# A minibinder against a DUF294 domain-containing protein

The target is a DUF294 domain-containing protein from Gammaproteobacteria, possibly just one domain of it.

Target sequence: MVYDLFDFETLYGDDSLTVALRSHLFEELRRKPRLLRLMVEDDATGGPALGLFNRLVPASDGERKGKIDLKRNGTRILADTARIYALSEGISATNTGDRLSALVHQGRLDNAFVESILAAYDELLDLTLAHQLRQASQGQALDKLIDPEELTPLEGESLRMAMRVIKRLQGRIQGEFGTIML

The site is a largely helical surface bordered by loops, with exposed leucines between acidic side chains. The binder has 64 residues.

Starting design: MTREELIEKLLENLYSEQEDTIVSKKSIEQLMDFVEKNGNEKLIEKGKKMLEKMAKKRKKFIFR

Modelled complex:
């Protein structure tokens, strides 16, 4: 409880290491333009949980079989993509929202697109909270793994729309920064 | 795990992610409605303090 809060402050208390790593990363990006392409390629190894005709597709195997991971397939992709854009523009902000706001102010991303990205991010967080509230009411352990068959029709449509925005964002960054076309 | 323990974990999880999260007013209202109906005075106060900190972060996003 109190110790949990101090543990998070201890992690943030490594800010000097985080600043040094960030400065090193900016310098490496200046020296090695291909590094940005590699980050985009790494981001592309994950993806939104969309299949044919933009239908939701849960994990096909493994521990997450039958589930959609709102972090792995959602919010992490948004945060990582915003980070890559911010790094490419030398933006030192670390919060996803601050990064996107700075990108709009620089004209790197248009405001309407960023509004859709923020709405998708908000919807993923809303779905996560709704899921965890249902888990808490049932005495279950909290996670971010949803069964798409348990979503209301409205929740399902909201999730699908958010995943389409993620797909569009990933496609844009890949087109701009060098997914290598063979 | 008791309902109070789950509520406390729910609050801690949301708080721990606030650095990279944008939390909607709707989600905050749903959370606090749940906490007020199912929690105790300590958890309600913890939730209110969390909302105050998150409201400060929310002011940075003038797009909405």
């Amino acid at each position: 409880m109190v110790y949990d809060l101090f543990d998070f402050e201890t992690l943030y208390g490594d800010d000097s290491l985080t600043v040094a790593l960030r400065s090193h990363l900016f310098e490496e990006l200046r020296r090695k333009p291909r590094l940005l392409r590699l980050m985009v390629e790494d981001d592309a190894t994950g993806g939104p949980a969309l299949g044919l005709f933009n239908r939701l597709v849960p994990a096909s195997d493994g521990e997450r079989k039958g589930k959609i991971d709102l972090k792995r397939n959602g919010t992490r992709i948004l945060a990582d993509t915003a980070r890559i854009y911010a790094l490419s523009e030398g933006i030192s902000a670390t919060n996803t929202g601050d990064r996107l706001s700075a990108l709009v102010h620089q004209g790197r991303l248009d405001n309407a697109f960023v509004e859709s990205i923020l709405a998708a991010y908000d919807e993923l967080l809303d779905l996560t909270l709704a899921h965890q509230l249902r888990q808490a009411s049932q005495g279950q352990a909290l996670d971010k793994l949803i069964d798409p068959e348990e979503l209301t029709p409205l929740e399902g449509e909201s999730l699908r729309m958010a995943m389409r925005v993620i797909k569009r964002l990933q496609g844009r960054i890949q087109g701009e920064f060098g997914t290598i076309m063979l | 795990m008791t309902r109070e323990e789950l509520i406390e974990k729910l609050l801690e999880n949301l708080y721990s992610e606030q650095e990279d999260t944008i939390v909607s007013k709707k989600s905050i209202e749903q959370l606090m409605d749940f906490v007020e109906k199912n929690g105790n005075e300590k958890l309600i106060e913890k939730g209110k303090k969390m909302l105050e900190k998150m409201a400060k972060k929310r002011k940075k996003f003038i797009f909405r």

Initially, binder helix 1 reaches target L142 and K144, helix 2 lies along D126, L129 and L133, and helix 3 meets G97 and D98. All structures and effects on binding are computed, not measured.

## Trial 1: S24P/Q30M

Binder S24, in a loop, hydrogen-bonds to target D126, while Q30 in helix 2 only grazes L133. The double replacement ranks far better than the start and becomes the running best. P24 packs against target D122, L125 and D126, and M30 against D126 and L129. Proline may stiffen the loop while methionine covers exposed leucine, but their contributions cannot be separated.

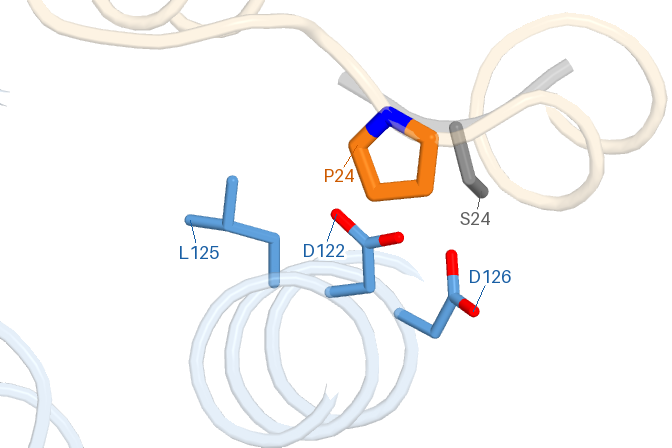
S24P beside target D122, L125 and D126, with the old side chain gray, the new one orange and target residues blue. Dashes in these pictures mark polar contacts in a single prediction; the text counts only contacts that most of the models share.

## Trial 2: L6F/P24D/F63N

Binder L6 rests on target A136 and L142, P24 on D122, L125 and D126, and F63 on E115. With these replaced, the design ranks far worse and has no reliable placement. Aspartate at 24 plausibly suffers repulsion from the target's neighboring aspartates.

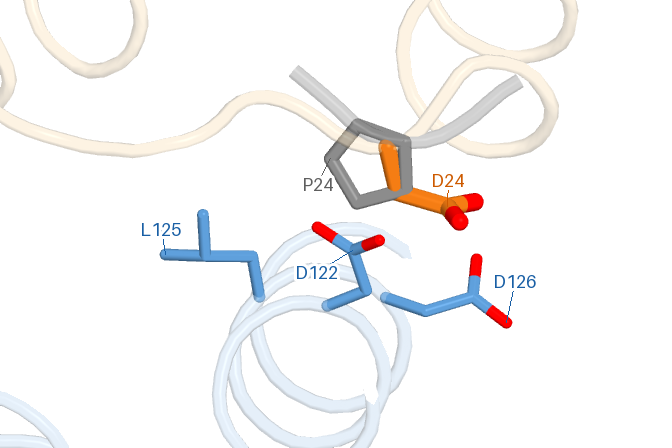
P24D with target D122, L125 and D126.

## Trial 3: R58Q

In binder helix 3, R58 forms a salt bridge with target D122. Glutamine here is predicted to impair binding. Shorter and neutral, it makes no lasting target contact, and binder F61 also leaves target L118. This lone replacement suggests that the charge pair helps secure helix 3.

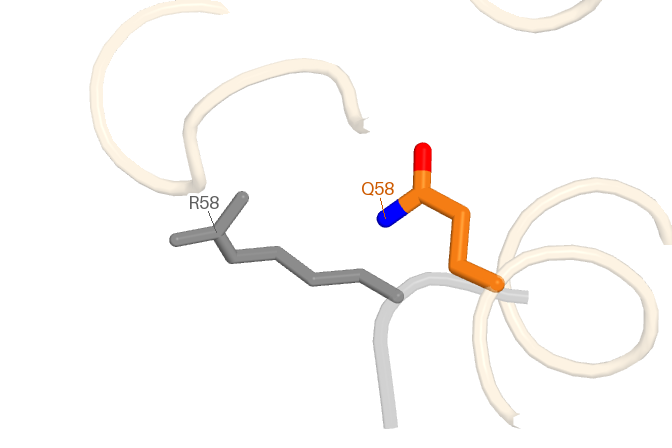
R58Q, with the old binder superimposed on the new pose.

## Trial 4: D20Y/S27Y/R58H

Binder D20 hydrogen-bonds to target T96, G97 and Y121, S27 to D126, and R58 pairs with D122. The variant is a poorer predicted binder and adopts a different pose. Y27 packs on target L125, T128 and L129 and hydrogen-bonds to Q132, but Y20 has no stable partner and H58 merely brushes L11. The new packing apparently cannot repay the lost polar contacts.

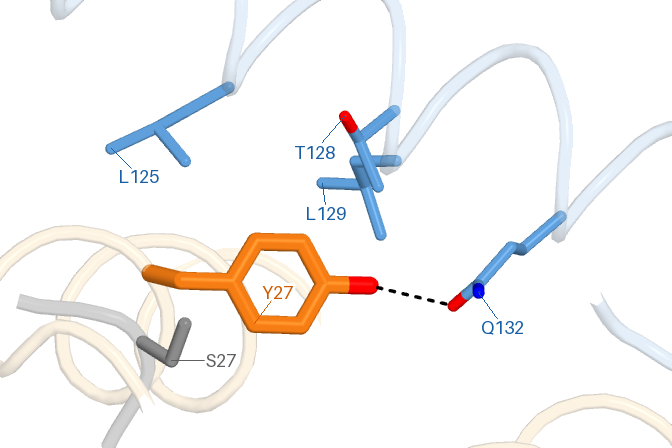
S27Y with target L125, T128, L129 and Q132.

## Trial 5: K26L/F63A

Binder K26 lies against target D126, and F63 against E115. Replacing both ranks far worse. The pose shifts: L26 meets target L35 and L38, A63 loses contact, and binder D20 gives up bonds to T96 and G97. Lysine probably suits the acidic surroundings better than leucine, though its effect is not isolated.

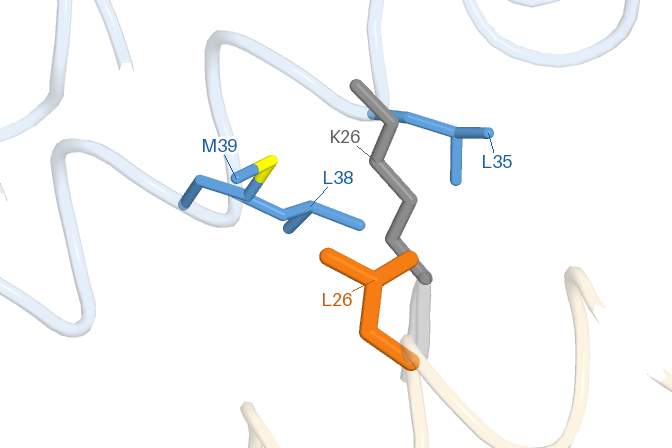
K26L with target L35, L38 and M39.

## Trial 6: D20K/P24A/R64G

Binder D20 bonds to the target around T96, P24 sits on D122, L125 and D126, and terminal R64 skims S101. This combination is predicted to bind far worse, and its pose is uncertain. Charge reversal at 20 and loss of the proline could both unsettle the binder's loop region.

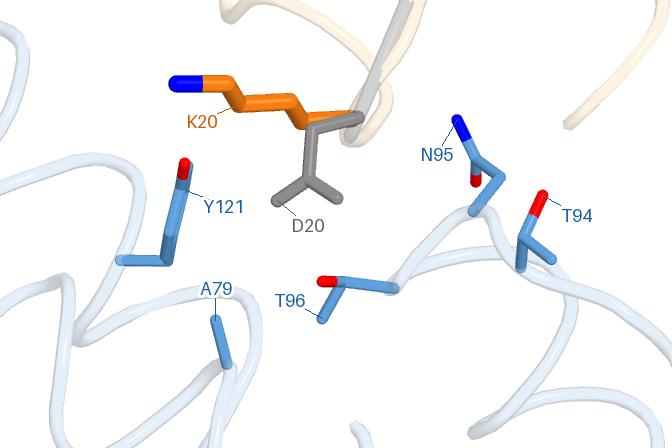
D20K with target A79, T94, N95, T96 and Y121.

## Trial 7: E17K/D20V/F63I

Binder E17 touches target L125 and forms a salt bridge with K144. D20 bonds to T96, G97 and Y121, and F63 contacts E115. The result ranks far worse, with no dependable pose. Lysine at 17 would face another positive charge, and valine cannot reproduce aspartate's side-chain hydrogen bonds, so either could contribute.

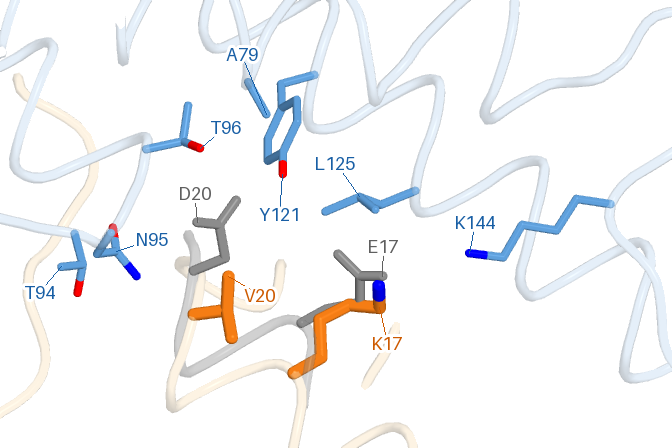
D20V and E17K with target A79, T94, N95, T96, Y121, L125 and K144.

## Trial 8: L10M/E17Y/F63A

Binder L10 packs on target L133 and L142, E17 on L125 while pairing with K144, and F63 on E115. Predicted binding is about unchanged, so the running best stays. M10 keeps both leucine contacts and adds Q132, while Y17 retains L125 and hydrogen-bonds to K144. These seem adequate substitutes. A63 again loses contact, which points to K26L as the likelier problem in trial 5.

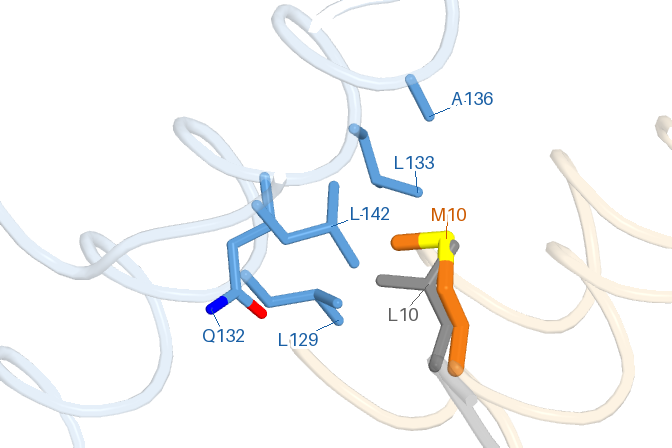
L10M with target L129, Q132, L133, A136 and L142.

## Trial 9: L6Y

Early in binder helix 1, L6 contacts target A136 and L142. Tyrosine is predicted to improve binding and is carried forward. Y6 keeps those contacts, extends to G139 and Q140, and hydrogen-bonds to their backbone. A ring tipped with a hydroxyl appears well suited to this junction of nonpolar surface and exposed loop backbone.

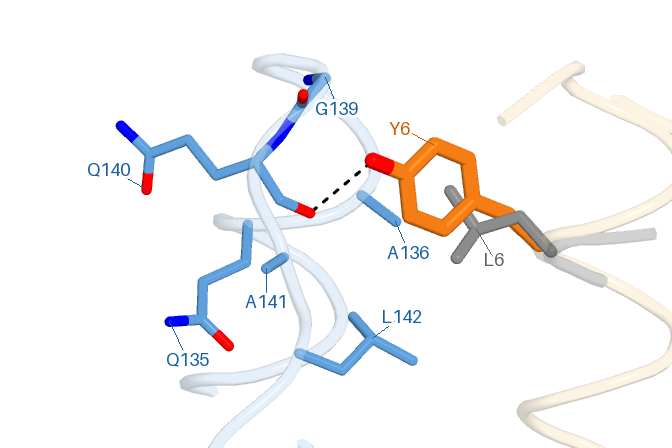
L6Y with target Q135, A136, G139, Q140, A141 and L142.

## Trial 10: T21F/E29D

Binder loop residue T21 touches target Y121, whereas E29 in helix 2 has no regular target partner. The pair ranks about level with the running best and is not kept. F21 adds packing on T96, D29 stays out of contact, and binder F61 loses S101. Extra bulk at 21 seems tolerated without evident benefit.

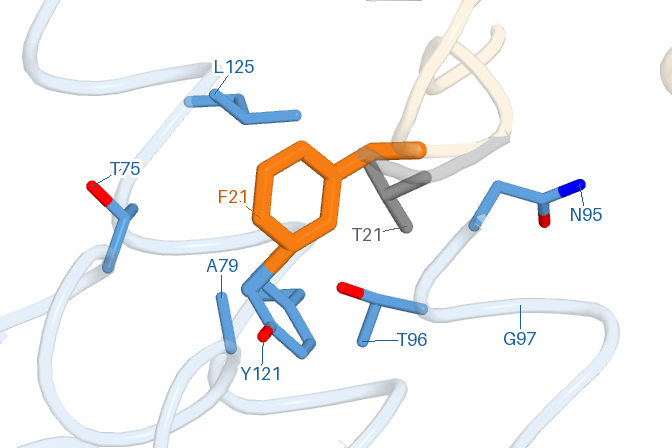
T21F with target T75, A79, N95, T96, G97, Y121 and L125.

## Trial 11: Y6L/D20M/F63Y

Binder Y6 engages the target from A136 to L142. In the running best, D20 bonds to T96 only through backbone, and F63 packs on N111, V114 and L118. The variant ranks worse. M20 preserves the backbone bond and Y63 meets S101, E115 and L118, but L6 cannot hold G139 and Q140. Undoing the tyrosine may be explanation enough.

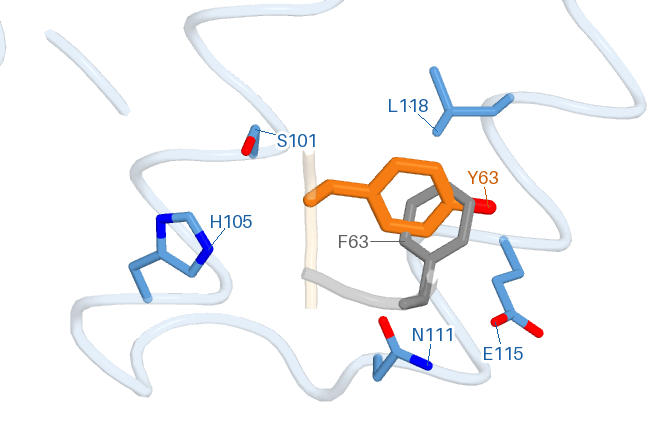
F63Y with target S101, H105, N111, E115 and L118.

## Trial 12: E19R/K57R/K60A

Binder E19 lightly touches target N95, while K57 and K60 in helix 3 have no persistent target contacts at this stage. The variant is a better predicted binder and becomes the running best. R57 forms a salt bridge with D98, R19 only brushes T94 and N95, and A60 remains free. Binder T21 and R64 gain hydrogen bonds to N95 and S101, respectively. The new charge pair is a plausible cause, although no variant tests it alone.

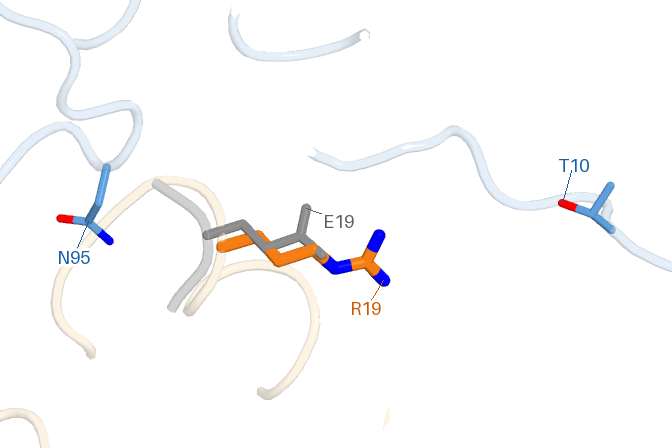
E19R with target T10 and N95.

## Trial 13: L31G/F61I

Binder L31 in helix 2 scarcely reaches target L129 and L133, while F61 packs on G97 and L118. These replacements rank far worse and leave the pose unresolved. Glycine may destabilize the helix, and isoleucine lacks the flat ring that can lie against a target glycine.

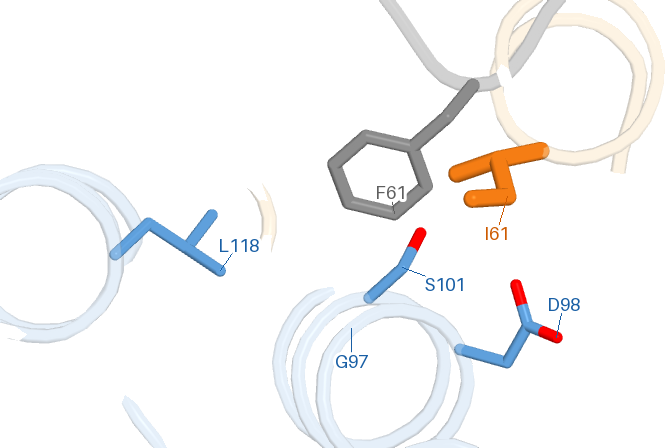
F61I with target G97, D98, S101 and L118.

## Trial 14: E17Y/L31I

Binder E17 pairs with target K144, and L31 lies at the fringe of L129 and L133. The design is predicted to bind far worse, with no trustworthy pose. Since Y17 was tolerated in trial 8, on an earlier background, suspicion falls on I31. The slight target contacts at 31 do not explain this; branching near the backbone may disturb the binder's own packing.

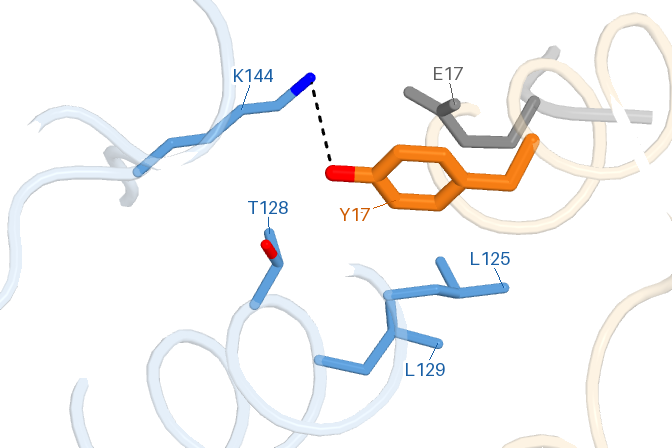
E17Y with target L125, T128, L129 and K144.

## Trial 15: E17M/K26A/R58I

Binder E17 and R58 form salt bridges with target K144 and D122, respectively, and K26 rests on D126. Neutralizing all three ranks far worse, and no convincing pose emerges. Lost charge complementarity is the likely reason, consistent with R58Q.

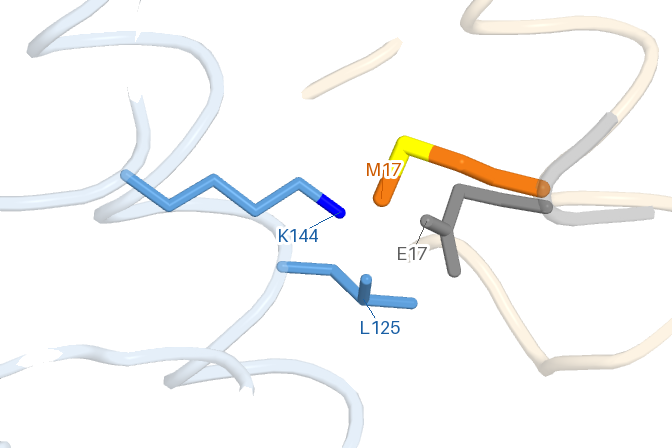
E17M with target L125 and K144.

## What the target wants

The best design, from trial 12, carries L6Y/E19R/S24P/Q30M/K57R/K60A. It ranks far better than the start and has a confidently predicted interface.

Final design: MTREEYIEKLLENLYSEQRDTIVPKKSIEMLMDFVEKNGNEKLIEKGKKMLEKMAKRRKAFIFR

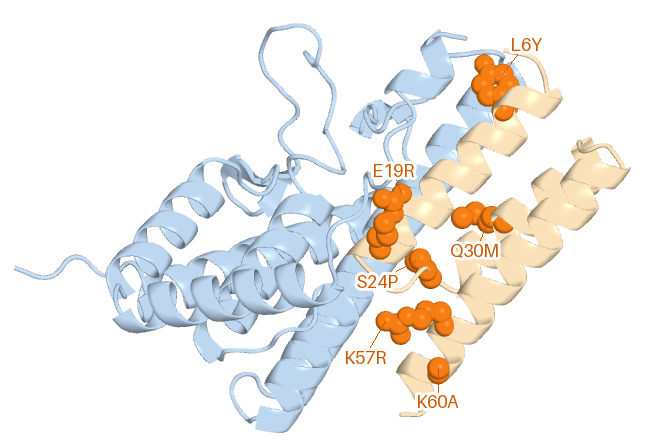
The final complex, with the target pale blue, the binder pale orange and side chains that differ from the start as orange spheres.

The predictions favor nonpolar packing flanked by matched charges. Tyrosine at binder position 6 reaches the backbone of target G139 and Q140, while leucine or methionine at 10 covers L142. Binder P24, M30 and F34 follow the target helix from D122 to L133, and F61 covers G97 and L118.

Among polar contacts, the predictions favor arginines at binder positions 57 and 58 for target D98 and D122, K26 and small S27 beside D126, and a hydrogen-bond acceptor at 17 facing K144. The binder backbone around 20 and 21 should stay within reach of target N95 and T96.

They argue against removing the charge at 58 and, less directly because replacements came together, against placing like charges opposite each other or replacing binder P24, K26 or L31.